User: How can a binder grip a helical surface where greasy side chains lie among polar and charged ones? My target is a Porphyromonas tetratricopeptide repeat protein.

Target: KRALEADPNHANTLGNYAVFLNDIRHAYDQAEMYYKQALEADPNHANTLGNYANFLCDIRHDYDQAEMYYKRALEADPNHANTLGNYAV

Starting nanobody: EVQLVESGGGLVQPGGSLTLSCAASGFIPNILFEAWYRQAPGKKRELVAGIDSGDNKHYMDSVKGRFTISRDNAKNSVYLQMNSLRAEDTAVYYCAAFVQDPSFYTYWGQGTLVTVSS

Co-folded model of the target and the binder:
Amino acid sequence: KRALEADPNHANTLGNYAVFLNDIRHAYDQAEMYYKQALEADPNHANTLGNYANFLCDIRHDYDQAEMYYKRALEADPNHANTLGNYAV
Amino acid sequence: EVQLVESGGGLVQPGGSLTLSCAASGFIPNILFEAWYRQAPGKKRELVAGIDSGDNKHYMDSVKGRFTISRDNAKNSVYLQMNSLRAEDTAVYYCAAFVQDPSFYTYWGQGTLVTVSS
């Protein structure tokens, strides 16, 4: 529980849990909550930024917000393959 | 700490077969779900196949009937049998284990490349 405070590993844990909820459980409202919590813990966590952008695009169809998060992911890690692939499409 | 190691990737012709293996270096308790993901250049990562703790198997539509996921708990291993391979199956394949013990944690392998080319 204390490992959840102000820790880059905390952001990674929350982001991975969001991916599990999205991909495996299809619990989209909960997945979004955990994506947002991961980005509160680390606003520049490139993997979570890219994964949240995918969620906004595929699940919410919020293409404007998705584009914003894709751009942030590229800024955080210009060589991030997942983000580059999705943005280029 | 426990690591997941993929093997079995390689170059294969269209219509061919490969078996991917994902071996854990030790026992991983309380696995919720084990999965194979893939990512091709310029594409987003995709969930290819998964197997839950009750042996229920899940596949993406484009691989149903061609790929089979299986698990051997005695060897701490998960396998992906890939048949009737197509050029679009070319990707780096990653295994993952989603675990709750007691915190949520995900193990990811480093990936194994599968190239389907004539």
């Amino acid at each position: 529980k204390r490992a959840l405070e102000a820790d880059p590993n905390h952001a990674n844990t929350l982001g991975n849990y969001a991916v599990f909820l999205n991909d495996i459980r299809h619990a989209y409202d909960q997945a979004e909550m955990y994506y947002k919590q991961a980005l509160e813990a680390d606003p520049n966590h490139a993997n979570t930024l890219g994964n949240y952008a995918n969620f906004l695009c595929d699940i919410r169809h919020d293409y404007d917000q998705a584009e914003m998060y894709y751009k942030r992911a590229l800024e955080a890690d210009p060589n991030h393959a997942n983000t580059l692939g999705n943005y280029a499409v | 700490e426990v690591q997941l190691v993929e093997s079995g990737g390689g170059l294969v012709q269209p219509g061919g077969s490969l078996t991917l293996s994902c071996a854990a270096s030790g026992f991983i308790p309380n696995i919720l779900f084990e999965a194979w993901y893939r990512q091709a250049p310029g594409k987003k990562r995709e969930l290819v196949a998964g197997i839950d703790s009750g042996d229920n198997k899940h596949y993406m539509d484009s691989v149903k009937g061609r790929f089979t996921i299986s698990r051997d708990n005695a060897k701490n291993s998960v396998y992906l049998q890939m048949n009737s391979l197509r050029a679009e199956d070319t990707a780096v394949y990653y295994c993952a284990a989603f675990v709750q013990d007691p915190s949520f944690y995900t193990y990811w392998g480093q990936g194994t490349l599968v190239t389907v080319s004539s």

Expert: It must shield hydrocarbon from water without stranding polar groups. All structures and binding effects here are predicted, not measured. Numbering is sequential along each chain, not by antibody convention, and residues are the binder's unless marked as the target's.

User: Does a design with leucine in place of Phe33, tyrosine in place of Phe104 and asparagine in place of Thr106 enhance binding?

Expert: No, it reduces predicted binding. Neither the start nor this CDR1 and CDR3 variant docks reliably, so contacts cannot explain why.

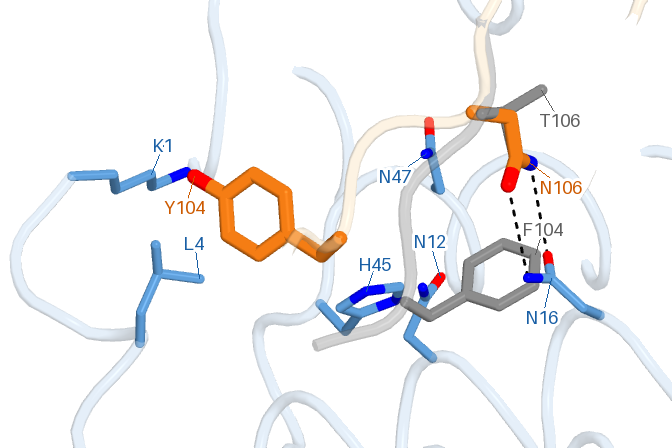
The Tyr104 and Asn106 edits in orange, old side chains overlaid in gray, and target residues including Asn12 and Asn16 in blue. Only one of the repeated predictions is pictured each time, with dashes for its possible hydrogen bonds; the text counts only contacts that most of the models share.

User: Would methionine in place of Leu32, valine in place of Phe33 and glutamine in place of Phe98 tighten or loosen the grip?

Expert: Loosen it, by prediction. Again there is no dependable placement to interpret.

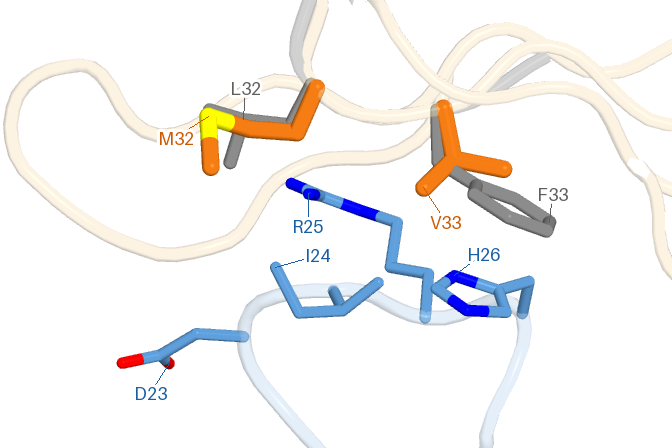
The Val33 and Met32 edits, old binder overlaid, with target Ile24 and Arg25.

User: Would isoleucine in place of Phe33, lysine in place of Phe98 and aspartate in place of Thr106 be a step backward?

Expert: Yes, computed binding worsens. Docking stays uncertain, and the start remains the current lead.

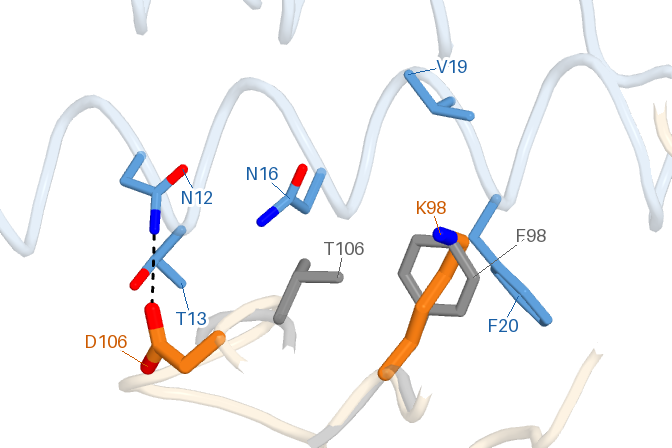
The Asp106 and Lys98 edits, old binder overlaid, with target Asn16, Val19 and Phe20.

User: True or false: glutamate in place of Leu32, asparagine in place of Tyr105 and isoleucine in place of Thr106 would favor binding.

Expert: True, as modelled, and this becomes the current lead. A credible complex appears. In CDR3, Ile106 rests against target Asn16 and Val19, while Asn105 grazes target Asn12 and Asn16. Glu32 in CDR1 has no steady partner. Trading threonine's hydroxyl for hydrocarbon plausibly suits the valine, though no edit is isolated.

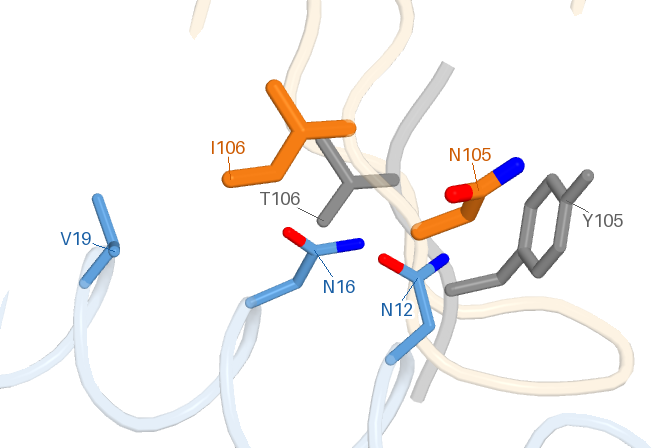
The Ile106 and Asn105 edits, with target Asn12, Asn16 and Val19.

User: What happens with methionine in place of Phe98, tyrosine in place of Pro102, isoleucine in place of Phe104 and glutamine in place of Ile106?

Expert: Predicted binding falls sharply, and reliable docking is lost. In the current lead, Phe98 covers target Phe20 and Ile24, Phe104 lies against target Asn16, Tyr17 and Phe20, and Pro102 has no lasting contact. Removing both rings and Ile106 probably dismantles a hydrophobic cluster.

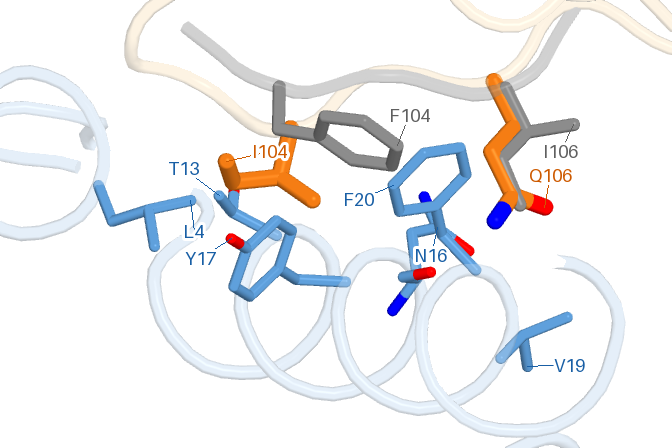
The Ile104 and Gln106 edits on the earlier pose, with target Tyr17, Val19 and Phe20.

User: Do valine in place of Phe33, threonine in place of Phe104 and leucine in place of Ile106 enhance binding?

Expert: No, they greatly reduce expected binding, leaving no convincing complex. Phe33 leans on target Ile24 in the current lead. Valine and threonine may be too short to replace the rings.

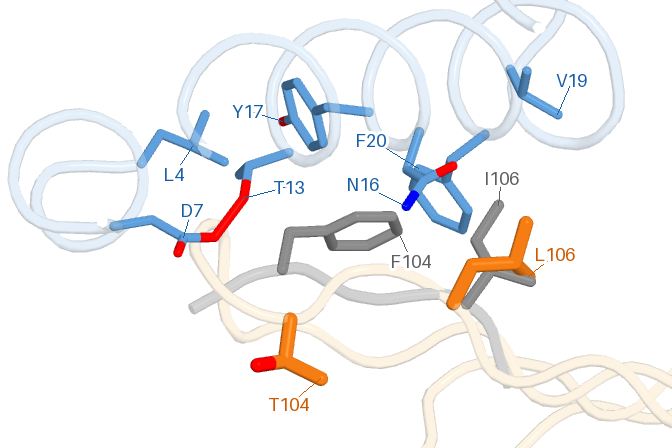
The Thr104 and Leu106 edits on the earlier pose, with target Asn16, Tyr17 and Val19.

User: Would methionine in place of Phe33, isoleucine in place of Ser103, leucine in place of Phe104 and methionine in place of Asn105 tighten or loosen the grip?

Expert: Loosen it greatly, in the model, with placement now uncertain. Both rings go, along with light polar contacts such as Ser103 against target Thr13. Greasiness alone seems insufficient.

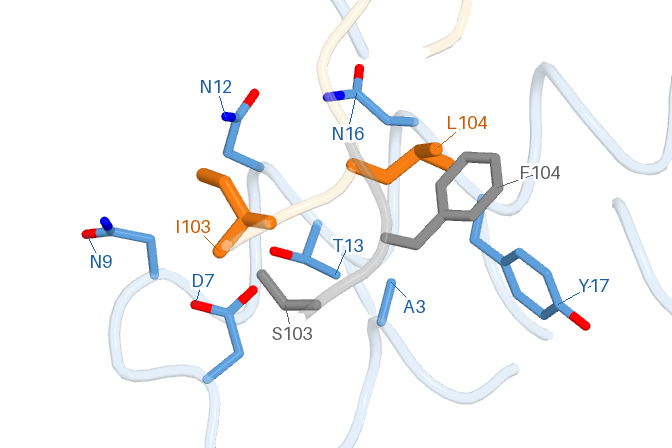
The Leu104 and Ile103 edits, with target Thr13, Asn16 and Tyr17.

User: Would leucine in place of Phe98, histidine in place of Phe104 and valine in place of Ile106 be a step backward?

Expert: Yes, predicted binding worsens severely, without a trustworthy pose. Three packing side chains become smaller or more polar, probably covering target Val19 and Phe20 less well.

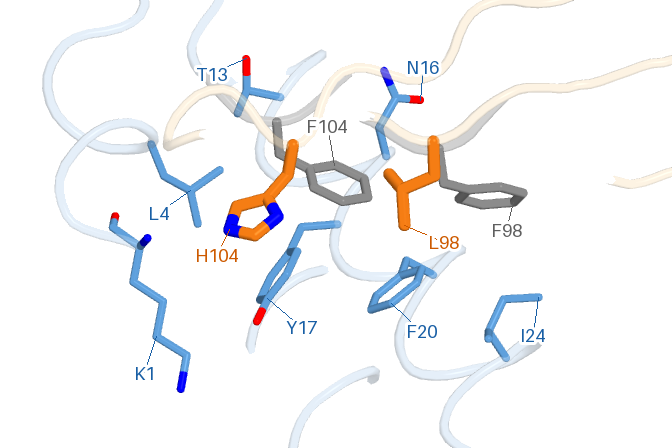
The His104 and Leu98 edits on the earlier pose, with target Tyr17, Phe20 and Ile24.

User: True or false: tyrosine in place of Gln100, arginine in place of Ser103 and aspartate in place of Ile106 would favor binding.

Expert: False; they strongly disfavor computed binding and unsettle the docking. Gln100 has no steady contact to lose, but burying aspartate's charge against target Val19 could be costly.

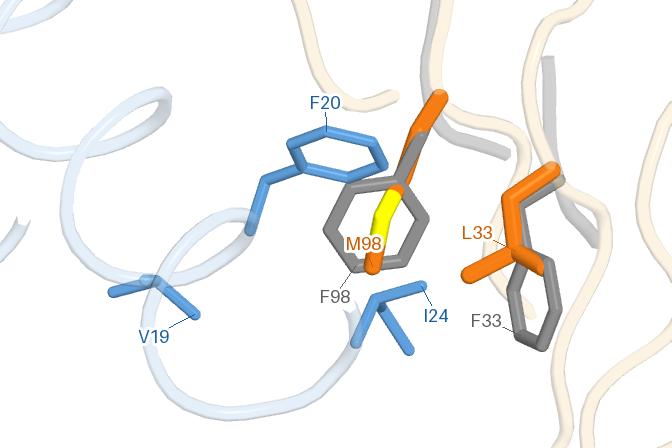
The Leu33 and Met98 edits, with target Val19, Phe20 and Ile24.

User: What happens with leucine in place of Phe33, methionine in place of Phe98 and tyrosine in place of Asn105, the design that comes just before that aspartate variant?

Expert: Expected binding drops steeply, with no reliable placement. Flexible chains may fit target Ile24 less well than the two rings, though restoring Tyr105 could also matter.

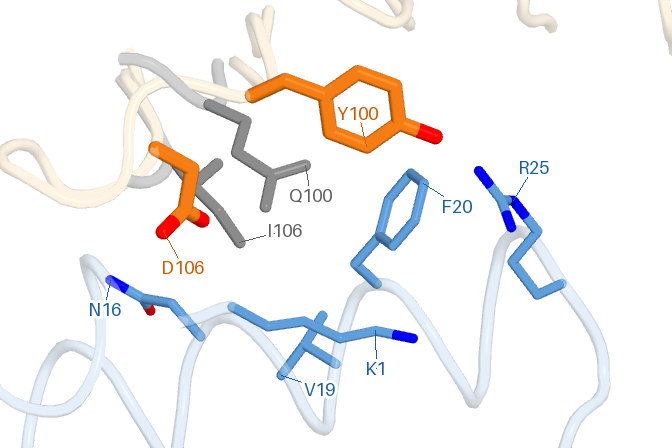
The Asp106 and Tyr100 edits on the earlier pose, with target Asn16, Val19 and Phe20.

User: Do histidine in place of Phe98 and tyrosine in place of both Gln100 and Ser103 enhance binding?

Expert: No, they sharply reduce modelled binding, and the complex becomes doubtful. Polar histidine may suit target Phe20 and Ile24 poorly, or the tyrosines may crowd the loop.

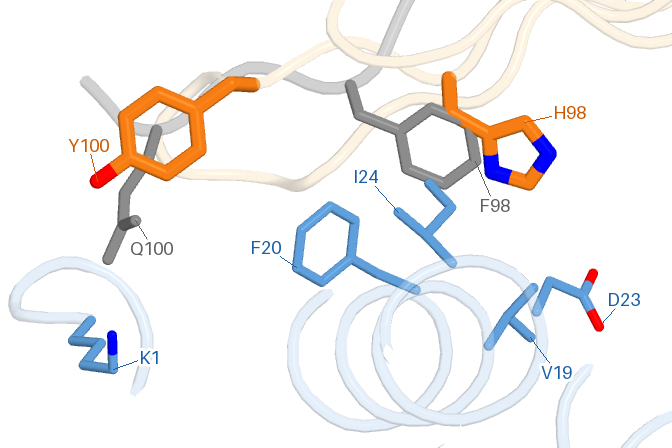
The His98 and Tyr100 edits, with target Val19, Phe20 and Ile24.

User: Would glycine in place of Phe33, asparagine in place of Asp101 and aspartate in place of Ser103 tighten or loosen the grip?

Expert: Tighten it, by prediction, making this the current lead. Gly33 only brushes target Phe20 and Ile24, position 101 stays unengaged, and position 103 still grazes target Thr13. But the binder shifts: Glu32 meets target Phe20, framework Leu47 meets target Asp23, and His58 hydrogen-bonds to target His26. Removing the ring may permit this reseating, so Phe33 is not indispensable.

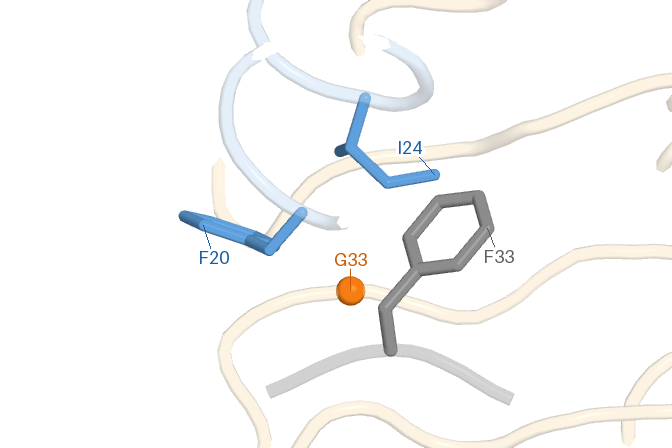
Glycine in place of Phe33, with target Phe20 and Ile24.

User: Would leucine in place of Pro29, aspartate in place of Gly54, arginine in place of His58 and tyrosine in place of Phe98 be a step backward?

Expert: Yes, computed binding worsens, though the contacts hardly explain it. Arg58 and Tyr98 keep their predecessors' partners, Leu29 has none, and target Arg25 gains contact with Asp52 and, faintly, Asp54. Tyrosine's hydroxyl might be unwelcome in the greasy patch.

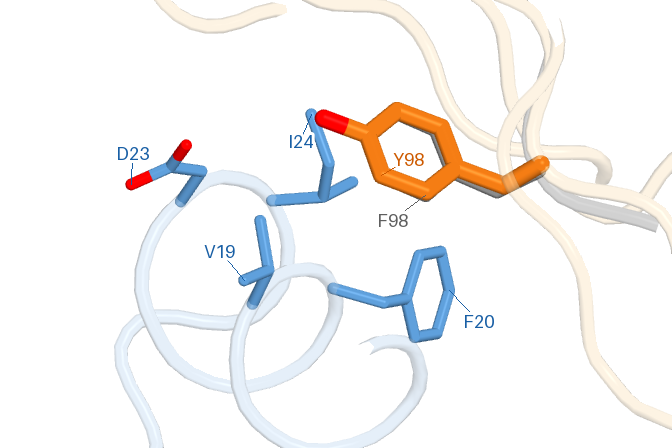
Tyrosine in place of Phe98, with target Phe20, Asp23 and Ile24.

User: True or false: methionine in place of Glu34, alanine in place of Gly50 and glycine in place of Pro102 would favor binding.

Expert: True, as predicted, and all three carry forward. Positions 34 and 50 skim target Ile24 before and after, Ala50 also brushes target Asp23, and position 102 remains unengaged. Framework Lys44 now reaches target Asn86. Less charge and more hydrocarbon beside the isoleucine may help.

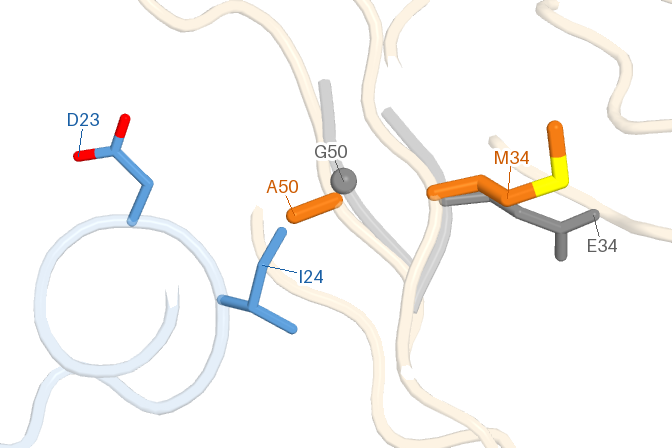
The Ala50 and Met34 edits, with target Asp23 and Ile24.

User: What happens with leucine in place of Pro29, arginine in place of Asn30, aspartate in place of Gly54 and threonine in place of Lys57?

Expert: Predicted binding goes up, and this becomes the current lead. None of these CDR1 and CDR2 positions steadily touches the target, before or after. Asn105 gains a hydrogen bond to target Asn12, suggesting an indirect effect.

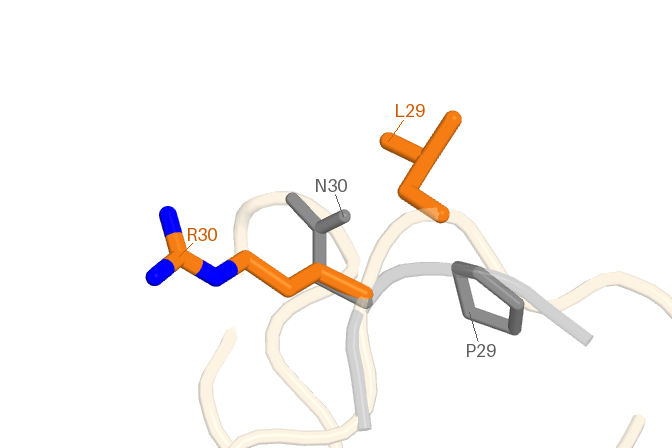
The Arg30 and Leu29 edits, with no target residue close enough to draw.

User: Do serine in place of both Phe104 and Ile106, and tyrosine in place of Asn105, enhance binding?

Expert: No, they greatly reduce modelled binding, and the binder shifts. Ser104 still touches target Tyr17 but loses Phe104's other packing and its backbone hydrogen bonds to target Thr13 and Asn16. Tyr105 loses the bond to target Asn12, and Ser106 leaves target Val19. A new bond from Ser106 to target Asn16 and Asp103 packing against target Thr13 apparently cannot compensate.

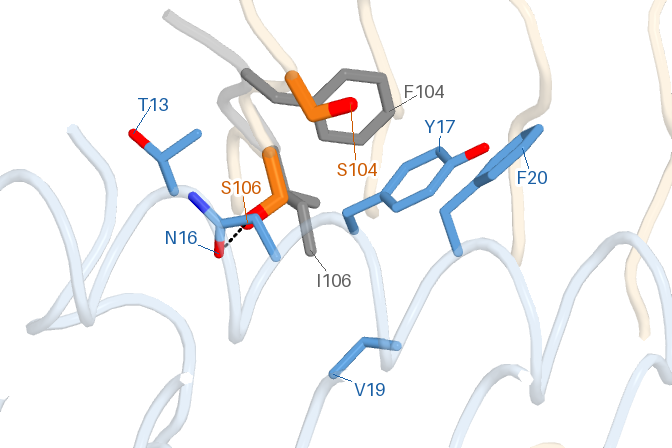
The Ser104 and Ser106 edits, with target Asn16, Tyr17, Val19 and Phe20.

User: Would glutamine in place of Met34, arginine in place of Asp52 and histidine in place of Phe98 tighten or loosen the grip?

Expert: Loosen it greatly, by prediction. Asp52 in CDR2 forms a salt bridge with target Arg25, whereas Arg52 brings a like, probably repulsive, charge. Gln34 and His98 keep the earlier contacts, but Ala50's packing against target Ile24 and Phe104's backbone bonds disappear.

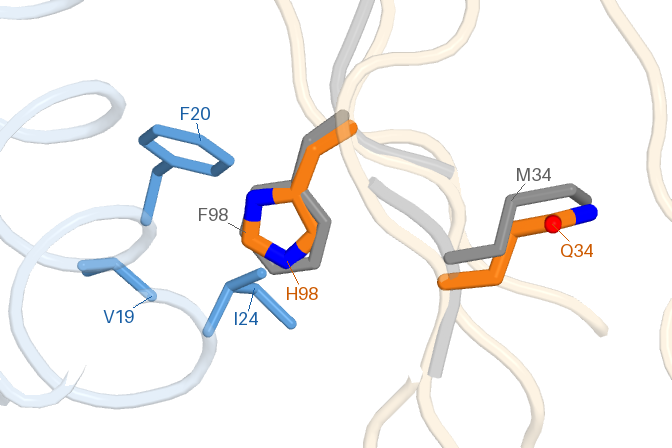
The His98 and Gln34 edits, with target Val19, Phe20 and Ile24.

User: Which design is best overall?

Expert: The one carrying Leu29, Arg30, Glu32, Gly33, Met34, Ala50, Asp54, Thr57, Asn101, Gly102, Asp103, Asn105 and Ile106. It is predicted to bind far better than the start, with a confidently modelled interface.

Final sequence: EVQLVESGGGLVQPGGSLTLSCAASGFILRIEGMAWYRQAPGKKRELVAAIDSDDNTHYMDSVKGRFTISRDNAKNSVYLQMNSLRAEDTAVYYCAAFVQNGDFNIYWGQGTLVTVSS

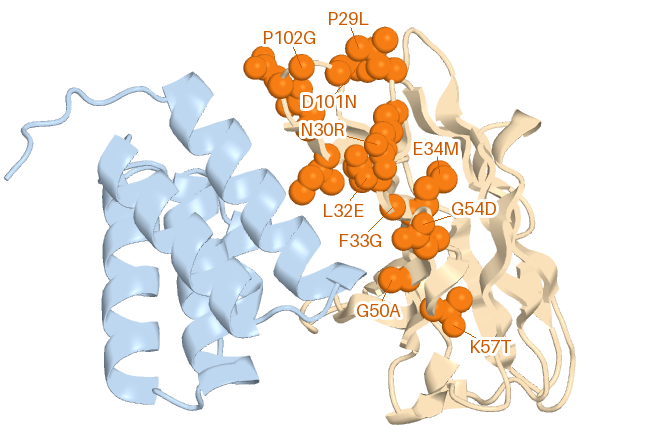
The final complex, target pale blue and binder pale orange, with side chains that differ from the start as orange spheres.

User: What does this target want from a binder?

Expert: The predictions favor a hydrophobic center of Phe98, Phe104 and Ile106, covering target Asn16, Tyr17, Val19, Phe20 and Ile24, with small Gly33 and Ala50 alongside. Around it they favor matched polar partners: hydrogen bonds from Asn105, Tyr37 and His58 to target Asn12, Asp23 and His26 respectively, and salt bridges from Asp52 and Lys44 to target Arg25 and Asp58. Because edits come in groups, individual roles remain inferences, but the predictions argue against shrinking the central trio, making it polar, or placing positive charge beside target Arg25.